Student: How does a small helical binder hold on to a surface where greasy side chains lie among lysines and glutamates? That is the problem posed by this DinB-like domain-containing protein from the Bacteroidota/Chlorobiota group.

The target sequence, possibly one domain of the protein, is: MTKYQLIETFVKNHQILIDYIDQLEKEGYLYTQGGKWTAGQQLHHVGSTIVPFTKALVSKEYLVQKFGDLDRSTWSYQTVLDNYAKTSLKAPEQFLPPAEVSFEQKETIITSLHSDLKKISALLELYEEDELDLLVIPHPLLGKMNIREIFYLMGYHPIHHLKQIKTLLNNYEV

The starting minibinder, of 79 residues, is: GEEESFSSFDAFDEFFWNMSLPELIKDLEEILDKLLEKNGNGNSPPIRSLKKFVDFLKEYYGDNEEFKEFYERFMKKIQ

This is the structural model for those sequences.
């Protein structure tokens, strides 16, 4: 995928998740069974996972100096997804949502997410295509990855969580 | 879930995303000092790139006293 395809997929797939959650009534938004995250907790979690990139993408030189080079070729899109599926799929502690994410918080979380999507997209536009394969950002579950691989996953990540919400709400029959 | 935790992230890289301001300042100053040693002047392309990040951080930490002191040191070193 090219840089612009990565940006398009990243924004589109987060918007799909946002739109799905935003149309839920309060009962559906707050519904849970079996210790699963509510739709509100999923929204908060997804938002929290992109915040670090609003800082990390600002300076290419900081990335080079801090994280160095990748000792392997860029993974294919399918390889990134296959490796992600082999993880625990459990969020690291710093990305766990609060125990309660209220319905009243929904609009604030969505507004922040839209702002961060815009910031990250603008930052990524400043990168050259070859820099996506050269520059390294560590991923919480997968370790050292280049920027192209990160954005393969960041484009998929909201869809992963949308599937979890839909599975949960099947039991609620909204 | 069904597989045991894949926790390599916890030890290596969790820290970047939760890095404290003093630790970030230490990293930035060490990087600047190394770049000044290599390049010999404060206007080289790598230092201009690092300055962009420092200027960006000012939006978030500009009122913090430790950051203000660091910012002054940074700017003096690149004069």
């Amino acid at each position: 995928m090219t840089k612009y395809q990565l940006i398009e997929t990243f924004v589109k797939n987060h918007q799909i998740l946002i739109d799905y959650i935003d149309q839920l009534e309060k009962e559906g938004y707050l519904y849970t069974q079996g210790g699963k995250w509510t739709a509100g907790q999923q929204l908060h979690h997804v938002g929290s996972t992109i915040v670090p990139f609003t800082k990390a993408l600002v300076s290419k030189e900081y990335l080079v100096q801090k994280f160095g080079d990748l000792d392997r070729s860029t993974w294919s899109y399918q390889t990134v997804l296959d490796n992600y599926a082999k993880t625990s799929l459990k969020a690291p502690e710093q990305f766990l949502p609060p125990a309660e994410v209220s319905f009243e918080q929904k609009e604030t979380i969505i507004t922040s997410l839209h702002s961060d999507l815009k910031k990250i997209s603008a930052l990524l536009e400043l990168y050259e295509e070859d820099e996506l394969d050269l520059l390294v950002i560590p991923h919480p579950l997968l370790g050292k990855m280049n920027i192209r691989e990160i954005f393969y996953l960041m484009g998929y990540h909201p869809i992963h969580h949308l599937k979890q919400i839909k599975t949960l709400l099947n039991n609620y029959e909204v | 879930g069904e597989e045991e935790s894949f926790s390599s992230f916890d030890a290596f890289d969790e820290f970047f995303w939760n890095m404290s301001l003093p630790e970030l300042i230490k990293d930035l100053e060490e990087i600047l000092d190394k770049l000044l040693e290599k390049n010999g002047n404060g206007n080289s392309p790598p230092i201009r790139s690092l300055k962009k990040f420092v200027d960006f951080l000012k939006e978030y930490y500009g009122d913090n006293e430790e950051f203000k002191e660091f910012y002054e040191r940074f700017m003096k070193k690149i004069q």

Tutor: It has to cover nonpolar groups while leaving polar ones with water or a partner. All the structures and outcomes we discuss are computed, and none has been checked at the bench. Every change is in the binder, and each variant is compared with the parent sequence, the best design so far.

Student: What does p.Phe9Tyr/p.Lys52Ile do?

Tutor: Predicted binding stays about level, so the parent sequence stands. Phe9, in helix 1, rests against target His139 and Pro140, while Lys52, in helix 3, grazes target Val58. Neither replacement keeps a steady contact, and the binder shifts. The contacts don't explain why these losses cost so little.

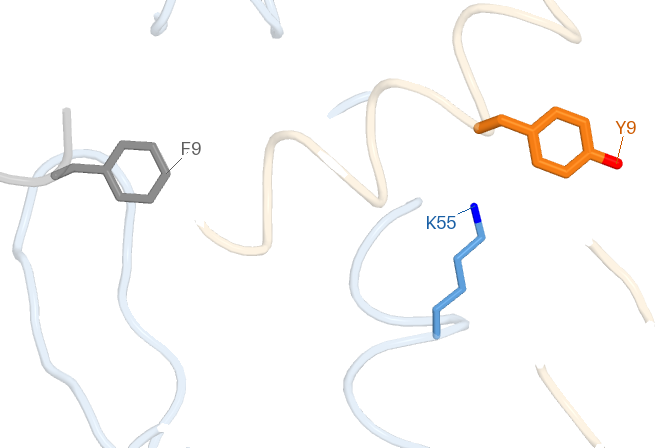
The p.Phe9Tyr change near target Lys55, with the old binder overlaid on the new pose; close-ups show old side chains gray, new ones orange and target residues blue. Dashes in these pictures mark polar contacts in a single prediction; the text goes by what most predictions agree on, which may be fewer bonds.

Student: And p.Leu50Glu/p.Phe53Tyr, both in helix 3?

Tutor: That is predicted to diminish binding. Phe53 lies against target Val58, Ser59 and Tyr62, and Leu50 brushes that serine. The variant cannot be placed reliably. Both changes add polarity, which may be costly to bury here.

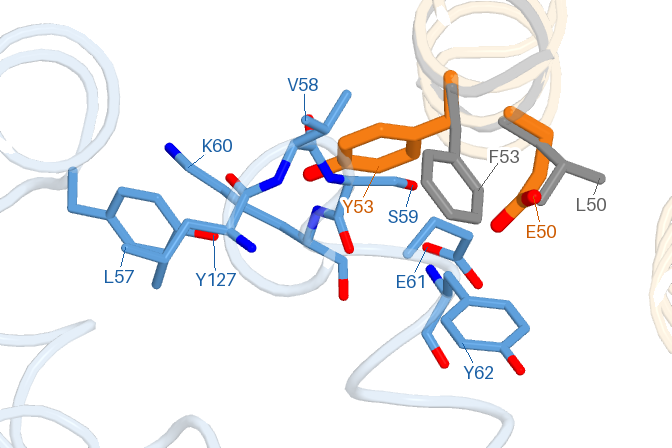
The p.Leu50Glu/p.Phe53Tyr variant overlaid on the earlier pose, near target Val58, Ser59 and Tyr62.

Student: What about p.Glu14Asn/p.Phe53Val?

Tutor: By the model, it is less likely to bind, and its position is uncertain. Glu14, in helix 1, only skims target Gln94, so I suspect the valine, which may be too short to fill the space Phe53 occupies.

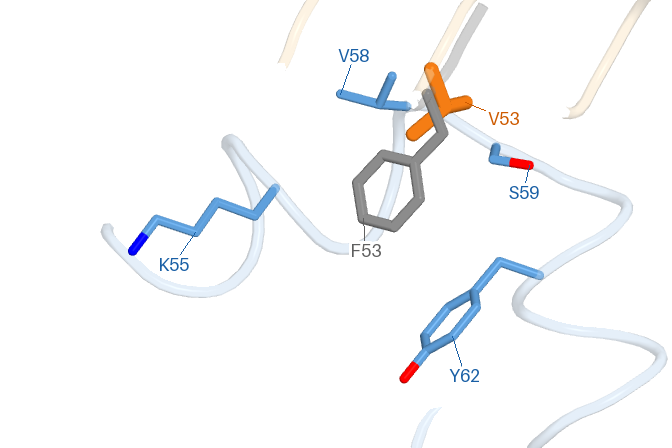
The p.Phe53Val change overlaid on the earlier pose, with target Lys55, Val58, Ser59 and Tyr62.

Student: And p.Phe53Leu alone?

Tutor: It is predicted to boost binding and joins the parent sequence. Leucine keeps the contacts with target Val58, Ser59 and Tyr62, and binder Ser49 gains a hydrogen bond to the backbone of target Lys60. Perhaps a smaller group that is still hydrophobic lets helix 3 settle better.

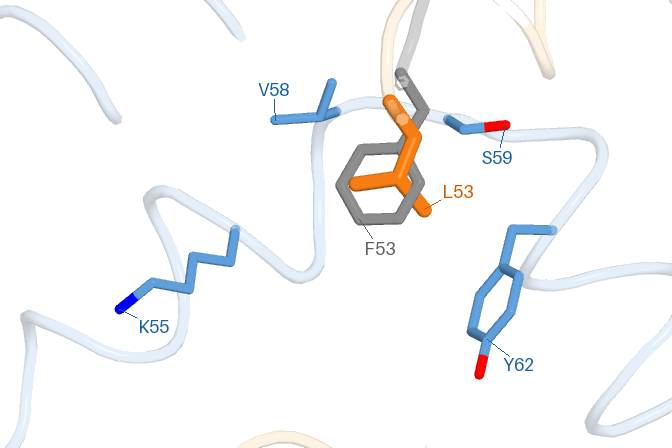
The p.Phe53Leu change beside target Lys55, Val58, Ser59 and Tyr62.

Student: How does p.Ser8His/p.Met19Trp fare?

Tutor: The model makes it far less likely to bind. Ser8, in helix 1, has no steady partner, and loop residue Met19 lightly touches target Tyr62 and Lys66. Tryptophan might crowd that corner, but without a dependable pose this is a guess.

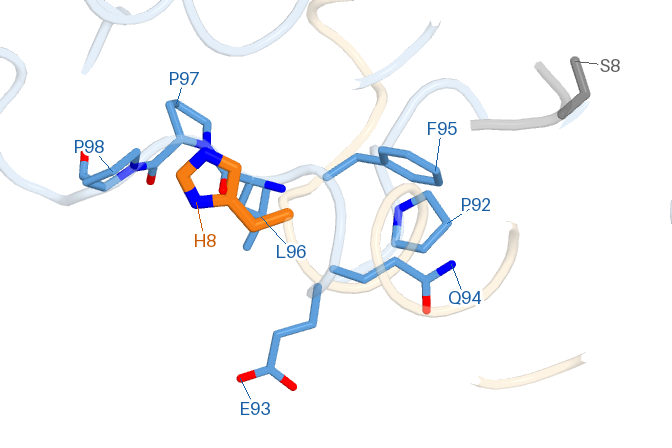
The p.Ser8His change overlaid on the earlier pose, near target Pro92 through Pro98.

Student: What happens with p.Asp13Asn/p.Leu53Ile?

Tutor: Predicted binding diminishes sharply. In the parent, Asp13 of helix 1 hydrogen-bonds to target Gln94, and Leu53 meets target Val58, Ser59 and Tyr62. The variant has no trustworthy placement. Isoleucine branches closer to the backbone than leucine and may fit poorly, though Asn13 could share the blame.

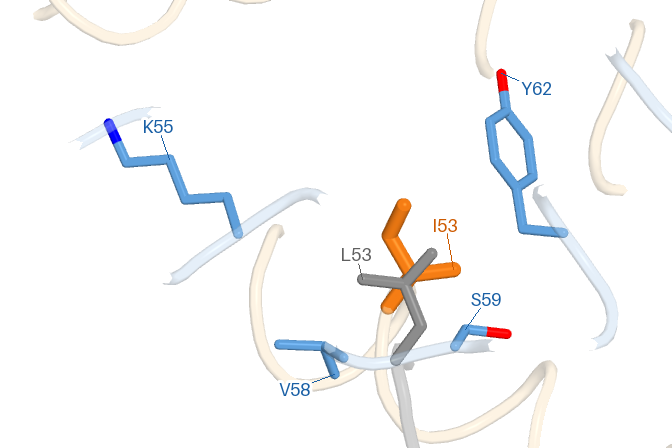
The p.Leu53Ile change with target Lys55, Val58, Ser59 and Tyr62.

Student: And p.Glu3Asp/p.Lys52Tyr?

Tutor: This variant is less likely to bind, by the model. Loop residue Glu3 has no steady contact, whereas Asp3 grazes target Lys36, Trp37 and Gln164. Tyr52 leans on target Val58, which the lysine hardly reaches. More contact need not mean a better design, and these contacts leave the decline unexplained.

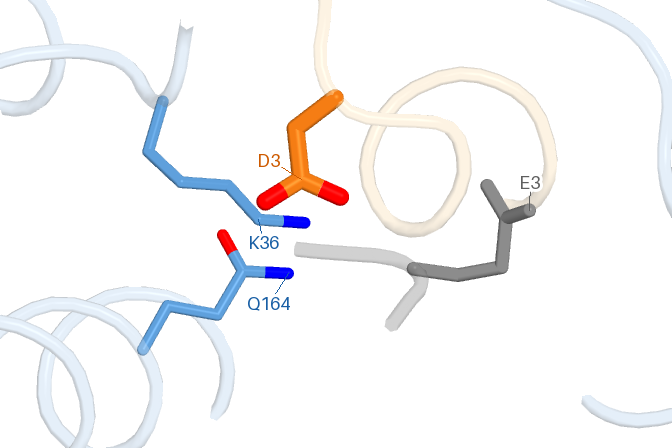
The p.Glu3Asp change near target Lys36 and Gln164, with the old binder overlaid on the new pose.

Student: What of p.Leu35His/p.Ser49Gln?

Tutor: It is predicted to diminish binding greatly, and no clear pose emerges. Leu35, in helix 2, sits against target Glu61. Ser49, in helix 3, hydrogen-bonds to target Ser59 and the backbone of target Lys60 and Glu61. Glutamine may be too long for that close arrangement, and histidine may pack less well than leucine.

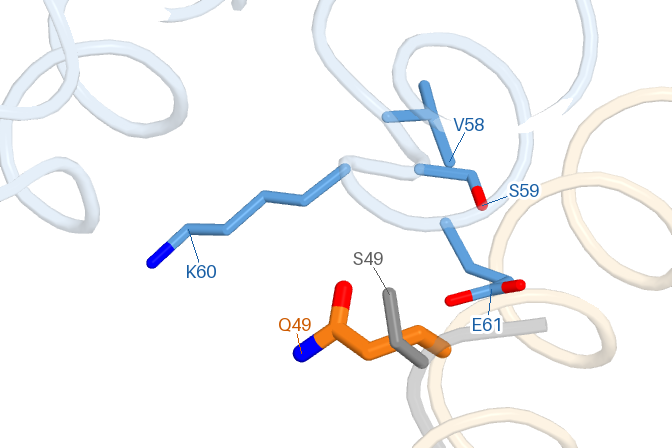
The p.Ser49Gln change beside target Val58, Ser59, Lys60 and Glu61.

Student: How about p.Met19Gln/p.Phe56Tyr?

Tutor: The model finds it more likely to bind, so both changes carry forward. Gln19 brushes target Tyr62 and Lys66 as methionine does. In helix 3, Tyr56 preserves the ring's packing against target Lys55 and Val58, adding packing and a hydrogen bond with target Thr54. Binder Phe6 and Phe16 also pick up target Ala91 and Phe67, respectively. The new hydroxyl is a plausible cause, though it is not tested alone.

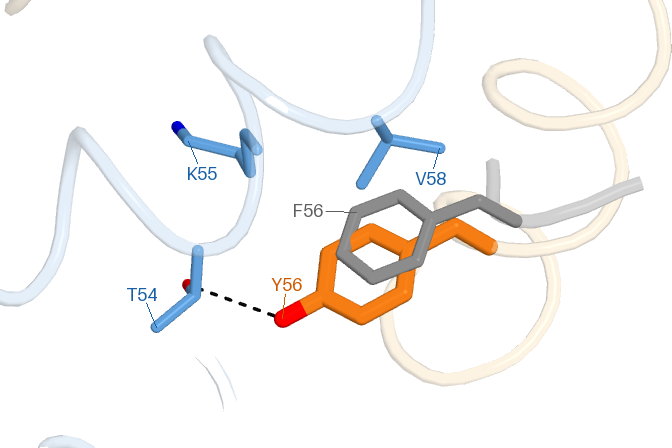
The p.Phe56Tyr change with target Thr54, Lys55 and Val58.

Student: What does p.Ser49Arg/p.Tyr60Leu do?

Tutor: Modelled binding diminishes steeply. Arg49 forms a salt bridge with target Glu61, but gives up serine's hydrogen bonds and brings positive charge near target Lys60. Further along helix 3, Leu60 loses tyrosine's faint contact with target Lys119, and the binder moves. One salt bridge apparently cannot repay all that.

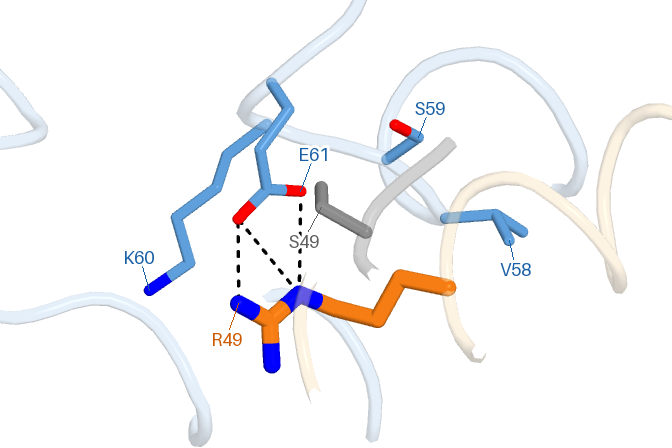
The p.Ser49Arg change beside target Val58, Ser59, Lys60 and Glu61.

Student: And p.Glu2Lys/p.Lys34Ser?

Tutor: The pair is predicted to diminish binding. Loop residue Glu2 just reaches target Lys90, and Lys34, in helix 2, hydrogen-bonds to target Gln65. Both contacts vanish as the pose shifts. Charge reversal or serine's shorter reach could be responsible.

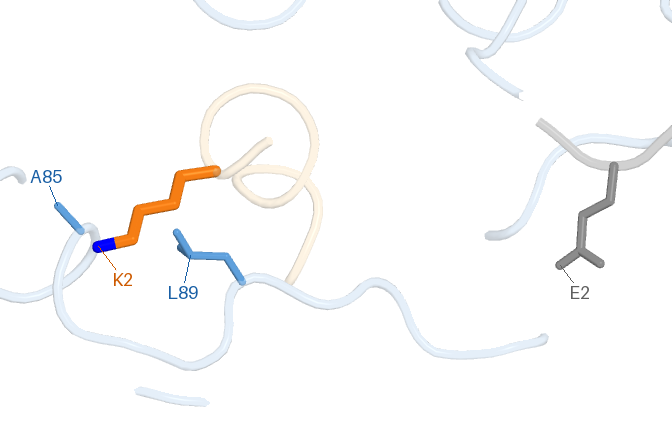
The p.Glu2Lys change near target Ala85 and Leu89, with the old binder overlaid on the new pose.

Student: What about p.Gln19Tyr/p.Leu50Met?

Tutor: By the model, binding becomes much less likely. Tyr19 loses glutamine's light touch on target Tyr62 and Lys66. Met50 keeps leucine's contact with target Tyr62 and adds target Glu61, but the binder shifts and its Ser49 loses the bond to the backbone of target Lys60. That bond may matter more than the extra packing.

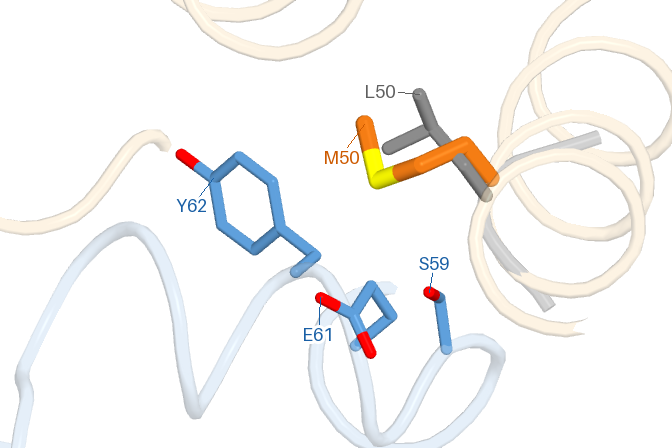
The p.Leu50Met change with target Ser59, Glu61 and Tyr62.

Student: How does p.Glu3Arg/p.Ser49Asp fare?

Tutor: It is predicted to boost binding and becomes the parent sequence. Position 3 has no steady partner before or after. Asp49, like serine, hydrogen-bonds to target Ser59 and the backbone of target Lys60 and Glu61, and now also nestles against all three. A short carboxylate suits the exposed backbone NH groups at the start of a target helix, which may explain the gain, although Arg3 could contribute. The pose shifts, and binder Phe6 leaves target Ala91.

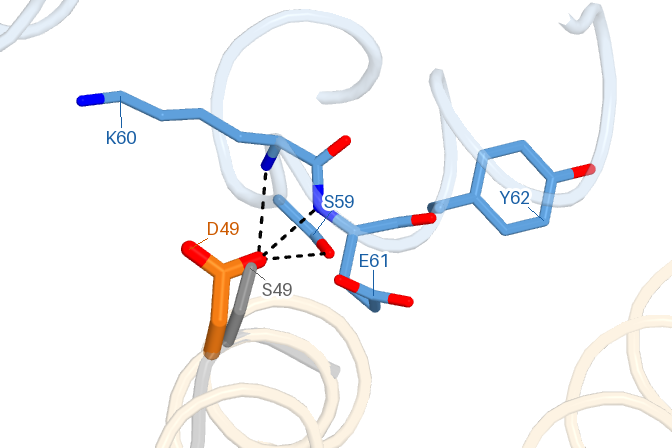
The p.Ser49Asp change beside target Ser59, Lys60, Glu61 and Tyr62.

Student: And p.Phe6Leu?

Tutor: Predicted binding is essentially unchanged, so it is not kept. The binder moves, but neither side chain holds the target steadily, suggesting that this helix 1 ring now contributes little.

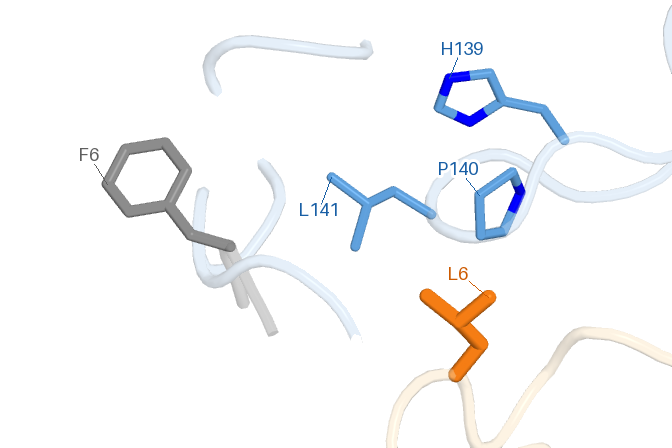
The p.Phe6Leu change near target His139, Pro140 and Leu141, with the old binder overlaid on the new pose.

Student: What about p.Phe6Leu/p.Ile25Leu?

Tutor: The model finds it about as likely to bind, and the parent stays. Neither position 6 nor position 25, in helix 2, steadily engages the target before or after. As the pose shifts, binder Phe15 gains target Phe67 and binder Asp49 adds a backbone hydrogen bond with target Ser59, while binder Gln19 loses a bond to target Tyr62. These may cancel.

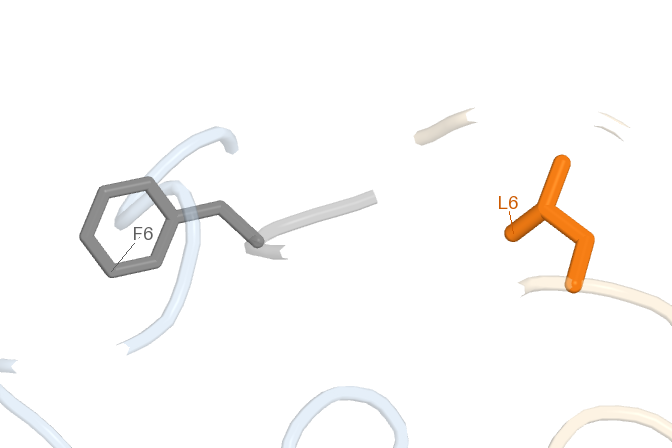
The p.Phe6Leu change, with the old binder overlaid on the new pose and no target residue near enough to draw.

Student: What happens with p.Asp13Gln/p.Asn18Thr?

Tutor: Binding is expected to diminish. In this parent, Asp13 has no steady partner, and Gln13 finds none. Loop position 18 grazes target Gln94 either way. The contacts offer no explanation.

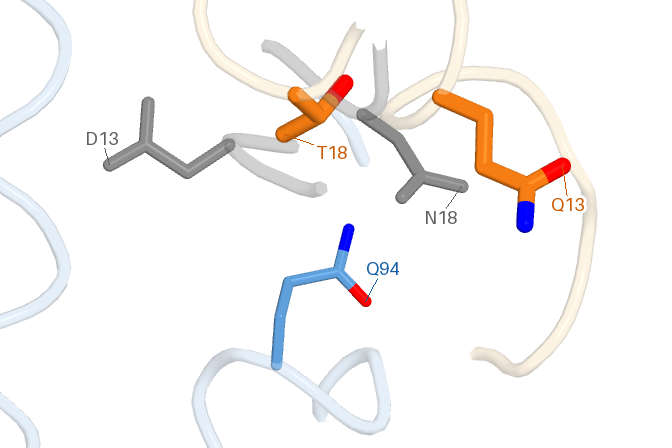
The p.Asp13Gln/p.Asn18Thr changes near target Gln94, with the old binder overlaid on the new pose.

Student: And p.Phe16Ala/p.Leu53Val?

Tutor: That variant is far less likely to bind, by the model. Phe16, in helix 1, spans target Ala56, Phe67 and Ile137, whereas alanine only skims target Tyr62 and Phe67. Val53 keeps target Tyr62 but loses target Val58 and Ser59. The binder shifts, and its Tyr56 parts from target Thr54. Both truncations probably leave hydrophobic space unfilled.

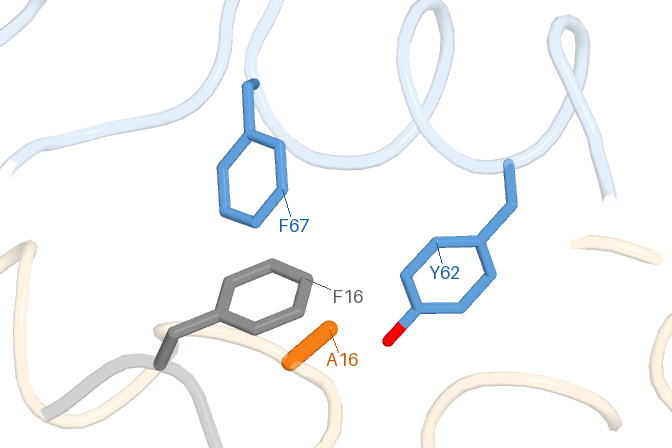
The p.Phe16Ala change near target Tyr62 and Phe67, with the old binder overlaid on the new pose.

Student: What does p.Phe12Ser/p.Asp13Gln do?

Tutor: Predicted binding holds about steady, and the parent is retained. Phe12, in helix 1, rests on target Pro140, which serine scarcely reaches in the shifted pose. Position 13 still lacks a steady partner. This ring seems dispensable, at least alongside Gln13.

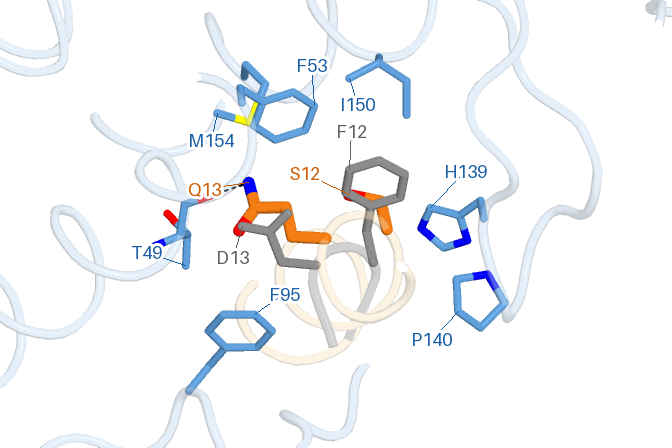
The p.Phe12Ser/p.Asp13Gln changes, with target residues including Phe95, His139 and Pro140.

Student: Which design comes out best overall?

Tutor: The one carrying p.Glu3Arg/p.Met19Gln/p.Ser49Asp/p.Phe53Leu/p.Phe56Tyr. By the model, it is far more likely to bind than the starting design, and its interface is predicted with confidence.

Its sequence is: GERESFSSFDAFDEFFWNQSLPELIKDLEEILDKLLEKNGNGNSPPIRDLKKLVDYLKEYYGDNEEFKEFYERFMKKIQ

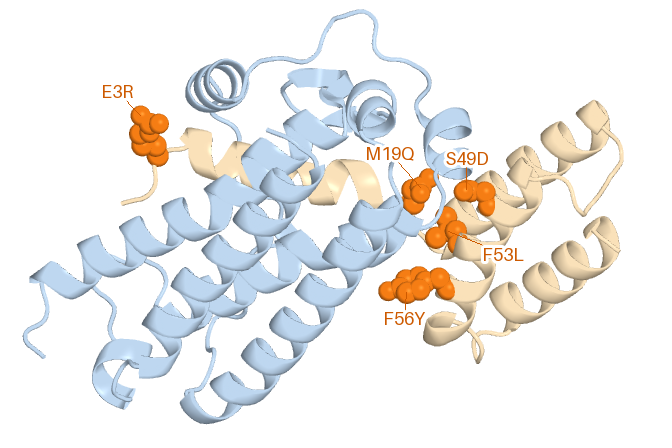
The whole final complex, with the target pale blue, the binder pale orange and side chains that differ from the start as orange spheres.

Student: So what does this target want from a binder?

Tutor: The predictions favor hydrophobic packing edged with well-placed polar groups. Binder Leu24, Leu28, Ile31, Leu50 and Leu53 surround target Tyr62, while binder Gln19 and Asp27 hydrogen-bond to it, the aspartate also pairing with target Lys66. Helix 1 supplies aromatic cover, with Phe15 on target Pro138 and Pro140, Phe16 on target Ala56, Phe67 and Ile137, and Trp17 on target Pro52 and Lys55.

In binder helix 3, they favor a short hydrogen-bond acceptor such as aspartate at 49, leucine at 53, and tyrosine at 56 to reach target Thr54. Only the leucine's benefit is isolated; the other preferences are inferred from paired changes.

With that same caution, the predictions argue against long side chains at binder position 49, glutamate or methionine at 50, beta-branched residues or tyrosine at 53, bulky aromatics at 19, and stripping away the ring at 16.